Substitutions in a minibinder against a Bacillaceae acetyltransferase

Target acetyltransferase: MTKVIATDILSWKYDPPYDLYNNDFTDGAISELMNEGYIAVEDESGALIGFYCSGHSAQVPAGRGAGAYTEPAIDVGVGMHPELTGKGNGSLFLSFVLNELKTLSSDSIFRLTVAKFNKRAMKLYENLGFKKTYEFKSDTNEFIIMLKW

Starting minibinder, 68 residues: DYALRIYDLSGRLLREHRVPRRYESGYVRLFPVSADVLVSVRFDGDEATVSVYGENGDVPAELEELPN

A model of the two together, with the target as the first chain:
Amino acid sequence: MTKVIATDILSWKYDPPYDLYNNDFTDGAISELMNEGYIAVEDESGALIGFYCSGHSAQVPAGRGAGAYTEPAIDVGVGMHPELTGKGNGSLFLSFVLNELKTLSSDSIFRLTVAKFNKRAMKLYENLGFKKTYEFKSDTNEFIIMLKW
Amino acid sequence: DYALRIYDLSGRLLREHRVPRRYESGYVRLFPVSADVLVSVRFDGDEATVSVYGENGDVPAELEELPN
């Protein structure tokens, strides 16, 4: 992950209601993408299609204070280029990410944190075998923990 | 640059791609082979690792580092 790619990811703009996922362009956000285990994913031509991360960087801070992450699981964070979302690409991308992360642990419980308004993502995750288990709130949003065994 | 070579189970060359070398960590490039088979190249500093993902068994794949 280079500064150029991190800058590109942070420039992504989603249509409402998904504009919650639009990023503030800060040195802190760039540093997180470059240094906190984020992996850039490119298509065969070298065009950027998405990214993923796992572990602490995939958690929502308000959930840590709410006890949402106390059970052992692999926390997964994913993002797709806005132009690729809503077109059926998510299943293949997330399946790839999960397969990559399985090499890290034979105990394959995966955990996703998703904003409650994001019905599209929750349906994608349910189709891949994730189940809703837990809810928590931040100051500005509600989140759902989803697990895949 | 690398040459990515993907073979069928009988050893026949299916695809060959020239893949630009990356020196930074935290990149993966995806190569769809079929509806059920995906090849990835992960760059980690000087090193590149090929992985094959599929429901129809593993398709052999290799990377060869090409001369400068």

The site comprised a target strand (I39 to E42), the acidic loop after it (D43, E44), the N-terminus (M1, T2) and a helix bearing F96, N99 and E100. The binder's third strand paired with the target strand through the backbones of G26, V28 and L30. Binder Y27 lay against the N-terminal region, while binder V28, L30, L38 and Y53 gathered around target F96. Binder R22 and R29 formed salt bridges with target E42, and binder R42 with target E100.

All structures and outcomes here are model predictions, plausible but untested by experiment. Every substitution was in the binder, and each mutant was built on and compared with the current lead, initially the starting design.

Mutant 1. R29L/L30K/F31K was predicted to weaken binding greatly. In the current lead, R29 paired with target E42, L30 rested on target V41 and F96, and F31 lay against target E44. The mutant could not be placed reliably on the target. Losing a salt bridge while putting a charge into a nonpolar patch was a plausible cause, although the substitutions were not separated.

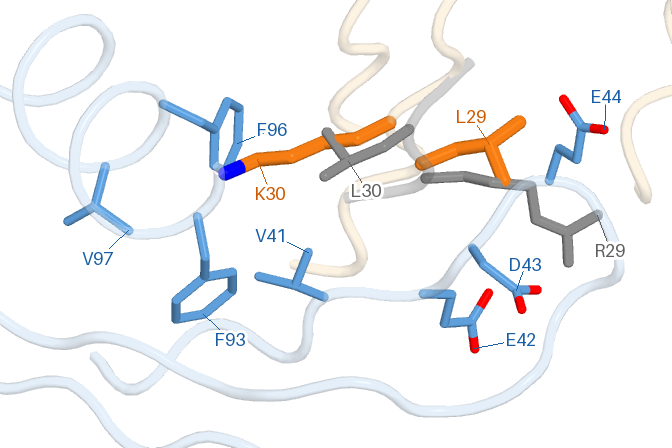
R29L and L30K overlaid on the earlier design's pose near target V41, E42 and F96, with old side chains gray, new ones orange and target residues blue. Dashes in these pictures mark polar contacts in a single prediction; the text follows the consensus of the predictions, so the two can differ.

Mutant 2. E24D left predicted binding essentially unchanged. The shorter aspartate touched target T2 just as the glutamate had, and kept the same charge. This loop contact apparently did not need the extra methylene. The substitution was not retained.

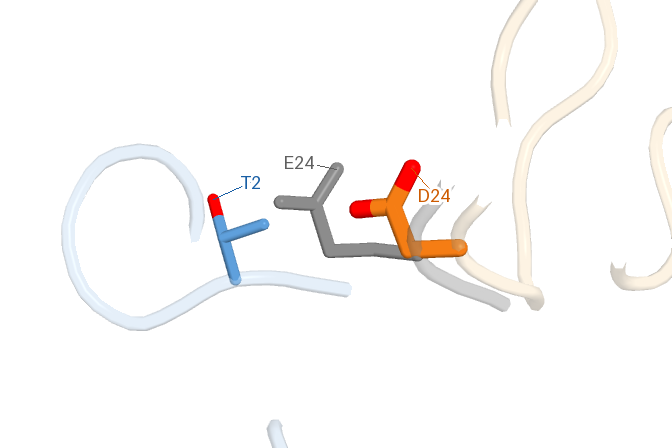
E24D beside target T2.

Mutant 3. With S25Q, predicted binding stayed about the same, and the current lead was kept. Both residues hydrogen-bonded to target M1 backbone to backbone. Such a bond does not involve the side chain, which probably explained why the longer glutamine made little difference.

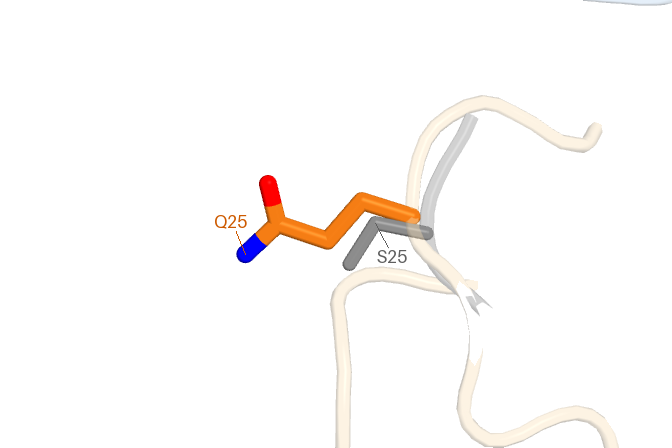
S25Q, with no target residue close enough to be drawn.

Mutant 4. Predicted binding was weaker for S25A/L30F/Y53I. No dependable binding mode emerged. Alanine could in principle have kept the backbone bond to target M1, but phenylalanine added a rigid ring where L30 fitted against target V41 and F96. Isoleucine also lacked the hydroxyl that Y53 offered to target E100. The share of each substitution remained unknown.

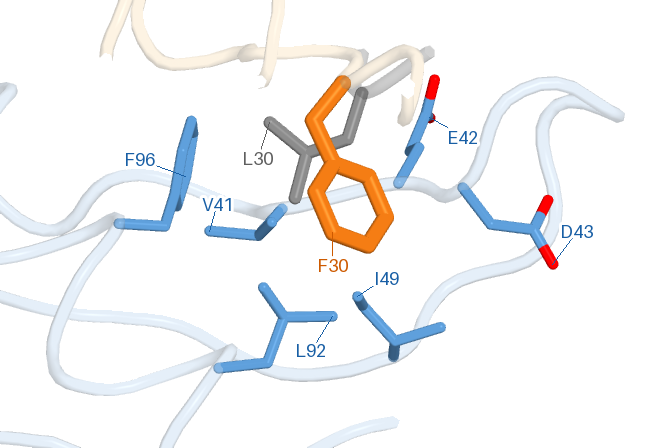
L30F among target V41, I49, L92 and F96.

Mutant 5. E24N/R29N/F31K made predicted binding much weaker. The contacts of E24 with target T2, R29 with target E42 to E44, and F31 with target E44 gave way to an uncertain placement. As in mutant 1, the arginine and phenylalanine were removed together. This suggested that one or both mattered, and that a lysine near the acidic loop could not compensate.

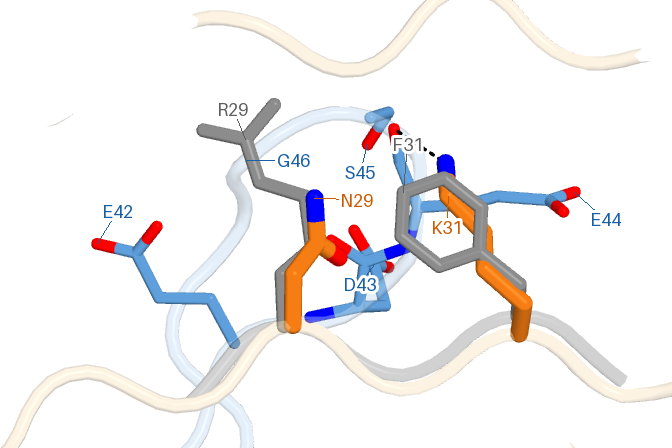
R29N and F31K along target E42 to G46.

Mutant 6. L38K had no clear effect on predicted binding and was not kept. On the binder's fourth strand, the leucine had touched target F96, whereas the lysine lay against target L92. Binder S40 gained contact with target F96 and a hydrogen bond to target E100, while binder R42 lost its salt bridge to that glutamate. These gains and losses may have cancelled.

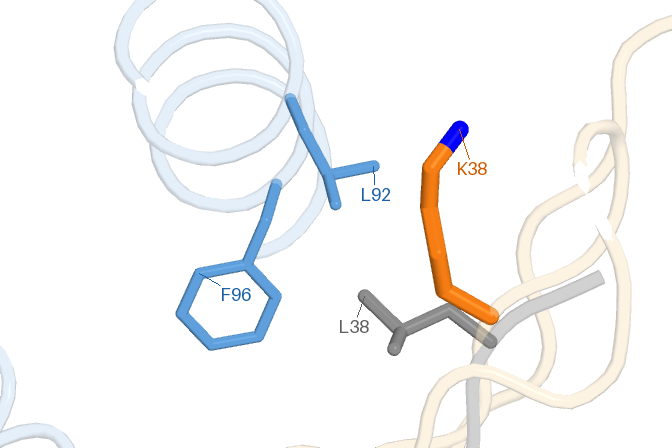
L38K near target L92 and F96.

Mutant 7. R15H/Y27D/L38M was predicted to weaken binding. The model found no convincing arrangement for the pair. R15 had only grazed target E44, and L38 had already tolerated lysine, so suspicion fell on Y27D. It replaced a ring that covered target M1, T2, I5 and A40 with a small acid near target E42, but it was not tested alone.

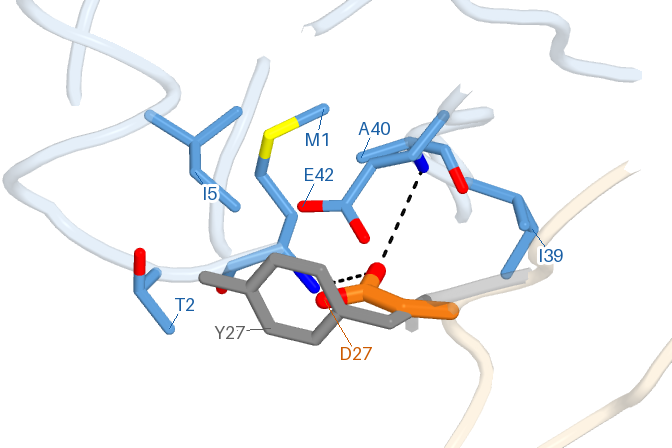
Y27D near target M1, T2, I5, A40 and E42.

Mutant 8. For F31L/L38N/R42H, predicted binding was far weaker. The mutant had no well-defined position on the target. The substitutions changed the residue against target E44, made a contact with target F96 polar, and replaced the partner of target E100 with a shorter, mostly neutral histidine. Mutant 6 had lost the latter two contacts without net cost, so F31L or the accumulated losses may have been responsible.

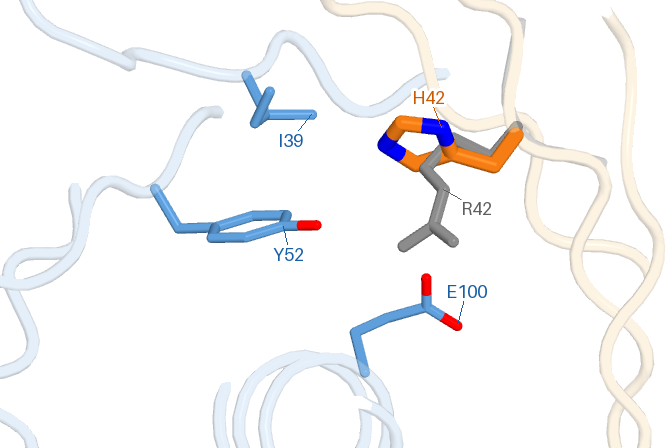
R42H near target I39, Y52 and E100.

Mutant 9. Y53A scarcely altered predicted binding. The tyrosine, on the fifth strand, had covered target F96, N99 and E100 and hydrogen-bonded to the last of these. Alanine only brushed target N99, while binder S40 came into contact with target F96. The ring thus appeared dispensable despite its broad footprint. The current lead stayed in place.

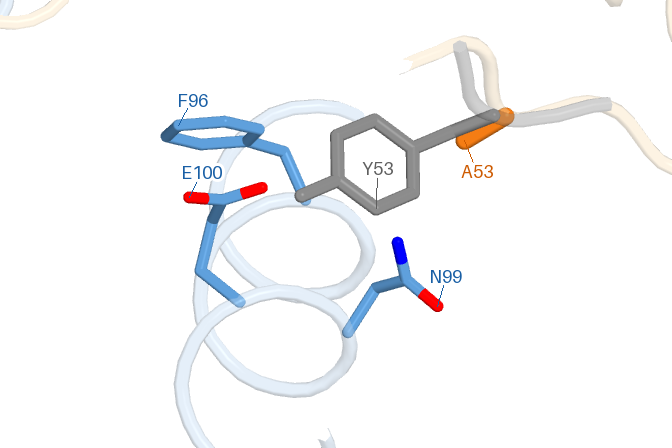
Y53A facing target F96, N99 and E100.

Mutant 10. S40I was predicted to strengthen binding. The serine had barely reached target F96 and E100, whereas the isoleucine packed against the F96 ring. A larger nonpolar side chain probably buried more of that aromatic surface, and its β-branching suited a strand. The gain came even though binder Y53 lost its hydrogen bond to target E100. This mutant became the current lead.

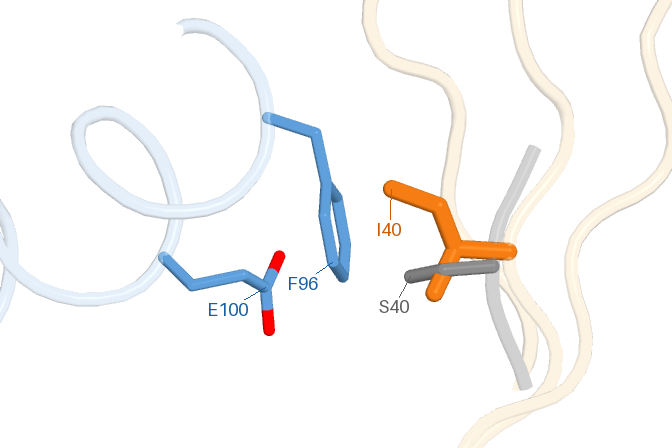
S40I beside target F96 and E100.

Mutant 11. Predicted binding weakened with R22V. The arginine had reached from a binder loop to form a salt bridge with target E42, and the short, uncharged valine made no lasting contact. As a single substitution, this was direct evidence in the model that the arginine mattered, even with binder R29 available to the same glutamate.

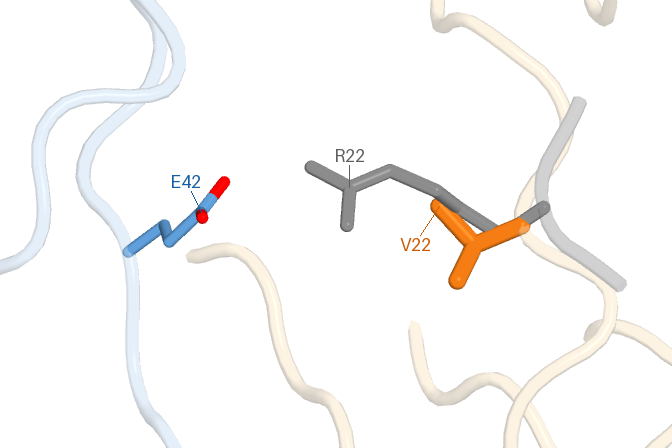
R22V near target E42.

Mutant 12. F31K/I40F/Y53K sharply weakened predicted binding. In the current lead, these positions touched target E44, target F96, and target S95 and N99, respectively. The mutant's placement was too uncertain to assign new contacts. Phenylalanine may have been too bulky for the space I40 filled, but F31K had also appeared in mutants 1 and 5 and was at least as likely a cause.

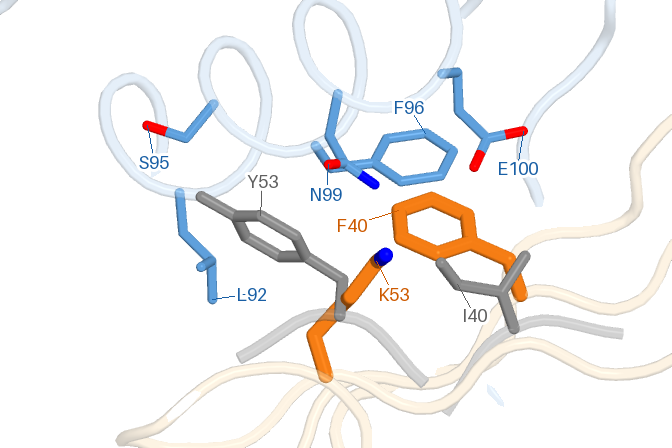
Y53K and I40F overlaid on the earlier design's pose, near target S95, F96, N99 and E100.

Mutant 13. Predicted binding was stronger for A3V/E24D/Y27S. Position 3 made no steady contact before or after. S27 gave up the tyrosine's contacts with target T2 and I5, stayed against target A40 and hydrogen-bonded to the backbone of target M1. Binder D24 and S25 also gained bonds to that backbone, and S25 another to the backbone of target M34, while binder R29 lost touch with target D43. Removing the ring may have let the loop settle against the N-terminus, although only E24D had been tested alone, with a neutral result. All three substitutions entered the current lead.

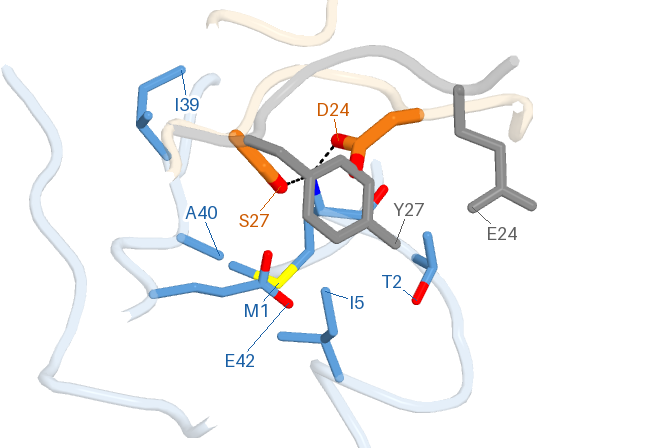
Y27S and E24D near target M1, T2, I5 and A40.

Mutant 14. L30I/R42Q/Y53Q was predicted to weaken binding substantially. No trustworthy complex was obtained. Isoleucine branches closer to the backbone than leucine and may have fitted poorly against target V41 and F96, while glutamine at 42 could not form the salt bridge with target E100. Y53, by then packing only on target N99, seemed a less likely source given its tolerance of alanine.

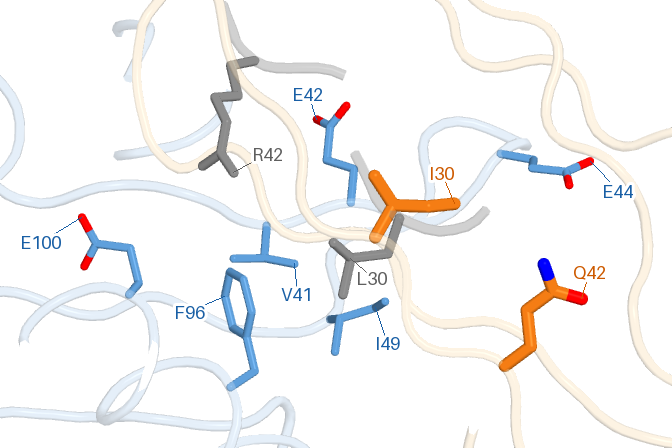
L30I and R42Q near target V41, F96 and E100.

Mutant 15. R15S/S27D/L30W gave weaker predicted binding. Tryptophan kept the strand pairing and extended the leucine's contacts to target I49, L92 and F93, and D27 bonded to the backbone of target M1 and A40. However, S15 lost the salt bridge that R15 made with target E44 in the current lead. Binder D24 also lost its packing on target M1 and T2, and binder S25 its backbone pairing with M1. Those losses, along with a more negative binder facing an acidic site, may have outweighed the added packing.

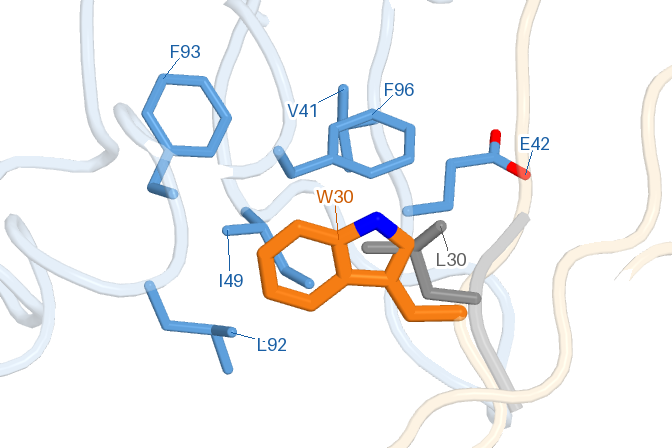
L30W among target V41, I49, L92, F93 and F96.

Mutant 16. D1S/Y53Q/P60T was predicted to strengthen binding. Positions 1 and 60 had no steady target contact in either design, and glutamine only grazed target N99 and E100, where tyrosine had rested on N99. The contacts did not explain the gain. The result did suggest that L30I or R42Q, rather than Y53Q, had impaired mutant 14. All three substitutions were carried forward as the current lead.

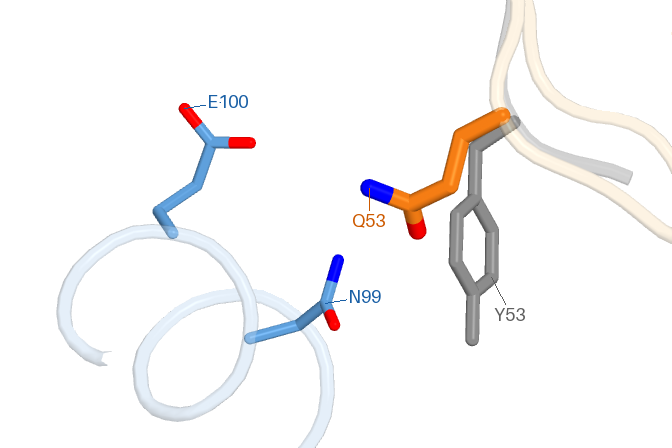
Y53Q beside target N99 and E100.

Mutant 17. Predicted binding fell steeply with S27Q/L30D/F43L. The model could not settle on a complex. S27 had bonded to the backbone of target M1, and F43 had only brushed target E42. The likeliest problem was L30D, which put a carboxylate against the nonpolar target V41 and F96, close to an already acidic loop, though its effect was not isolated.

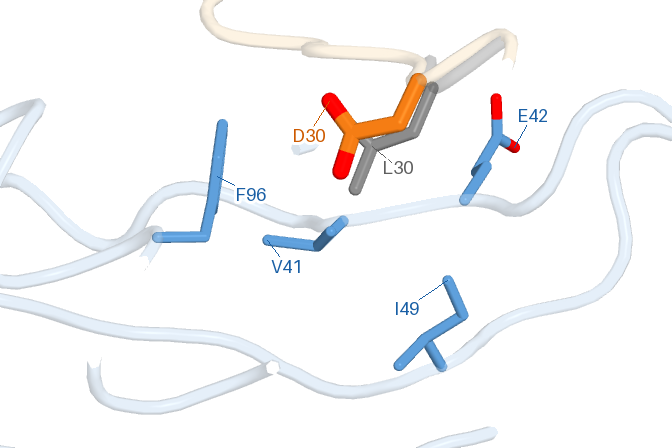
L30D overlaid on the earlier design's pose, near target V41, E42, I49 and F96.

Mutant 18. D24I/S25L/R29V was predicted to weaken binding severely. The mutant's position on the target was unresolved. Nonpolar side chains could supply neither the hydrogen bonds that those of D24 and S25 made to the target backbone around M1 and M34, nor the salt bridge from R29 to target E42. Two polar anchors were removed at once, and either may have been decisive.

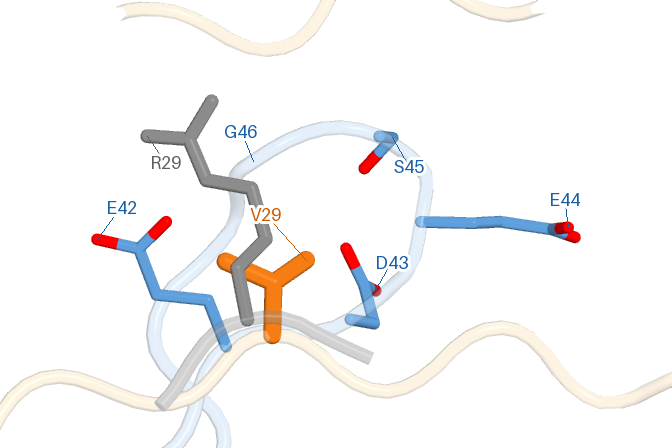
R29V beside target E42, D43 and E44.

Mutant 19. With R22K/S27L/V28E, predicted binding was weaker. Lysine did not maintain the salt bridge to target E42. L27 touched target A40 and E42 but lost the bond to target M1, and binder S25 lost its side-chain hydrogen bonds. E28 kept the strand pairing but left target V41 and F96 for target I39 and Y52, bonding to the latter while approaching the like charge of target E100. New contacts from binder Q53 to target F96 and N99 apparently did not make up for these changes.

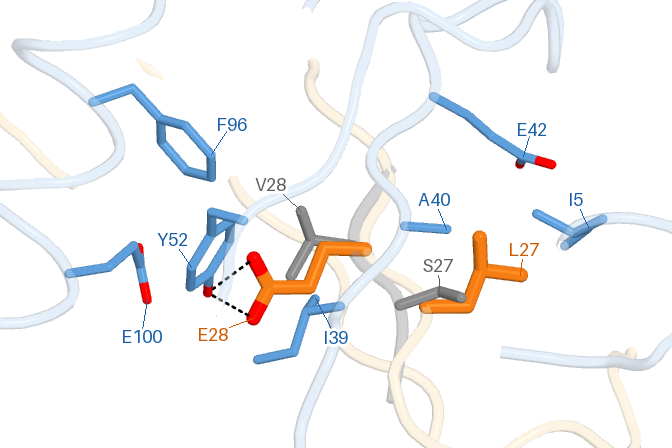
V28E and S27L near target I39, A40, E42, Y52, F96 and E100.

The best design overall was mutant 16, carrying D1S/A3V/E24D/Y27S/S40I/Y53Q/P60T. Its interface was modelled with confidence, and its predicted binding was much stronger than that of the starting design.

Final minibinder: SYVLRIYDLSGRLLREHRVPRRYDSGSVRLFPVSADVLVIVRFDGDEATVSVQGENGDVTAELEELPN

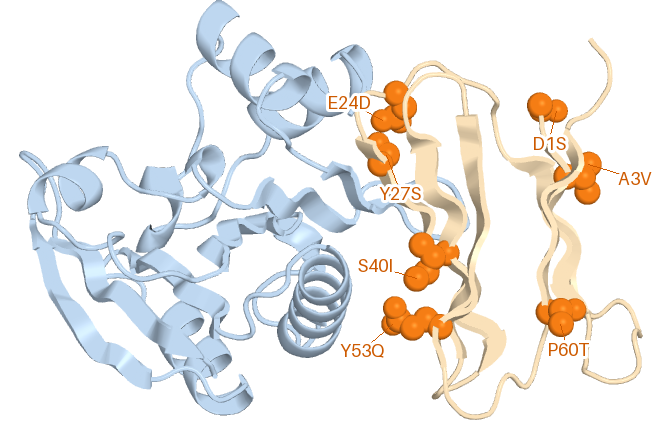
The final complex, with the target pale blue, the binder pale orange and side chains that differ from the start shown as orange spheres.

The predictions favored a binder strand paired with the target backbone from A40 to E44 through G26, V28 and L30, backed by medium-sized aliphatic side chains. Binder V28 and L30 covered target V41 and F96, and binder I40 added packing on F96, the only gain traced to a single substitution. Every mutant that altered L30 or F31 fared worse, though always with other substitutions present. Binder positions 38 and 53 were more tolerant.

Around this core, the predictions favored arginines facing the target's glutamates: binder R22 and R29 for E42, R15 for E44 and R42 for E100, with the firmest evidence for R22. At the target's N-terminus, they favored the small polar set of binder D24, S25 and S27, which hydrogen-bonded to exposed backbone. They argued against charges at binder positions 28 and 30, nonpolar replacements in that polar set, and loss of the arginines. A larger footprint, as with tryptophan at position 30, did not by itself ensure stronger predicted binding.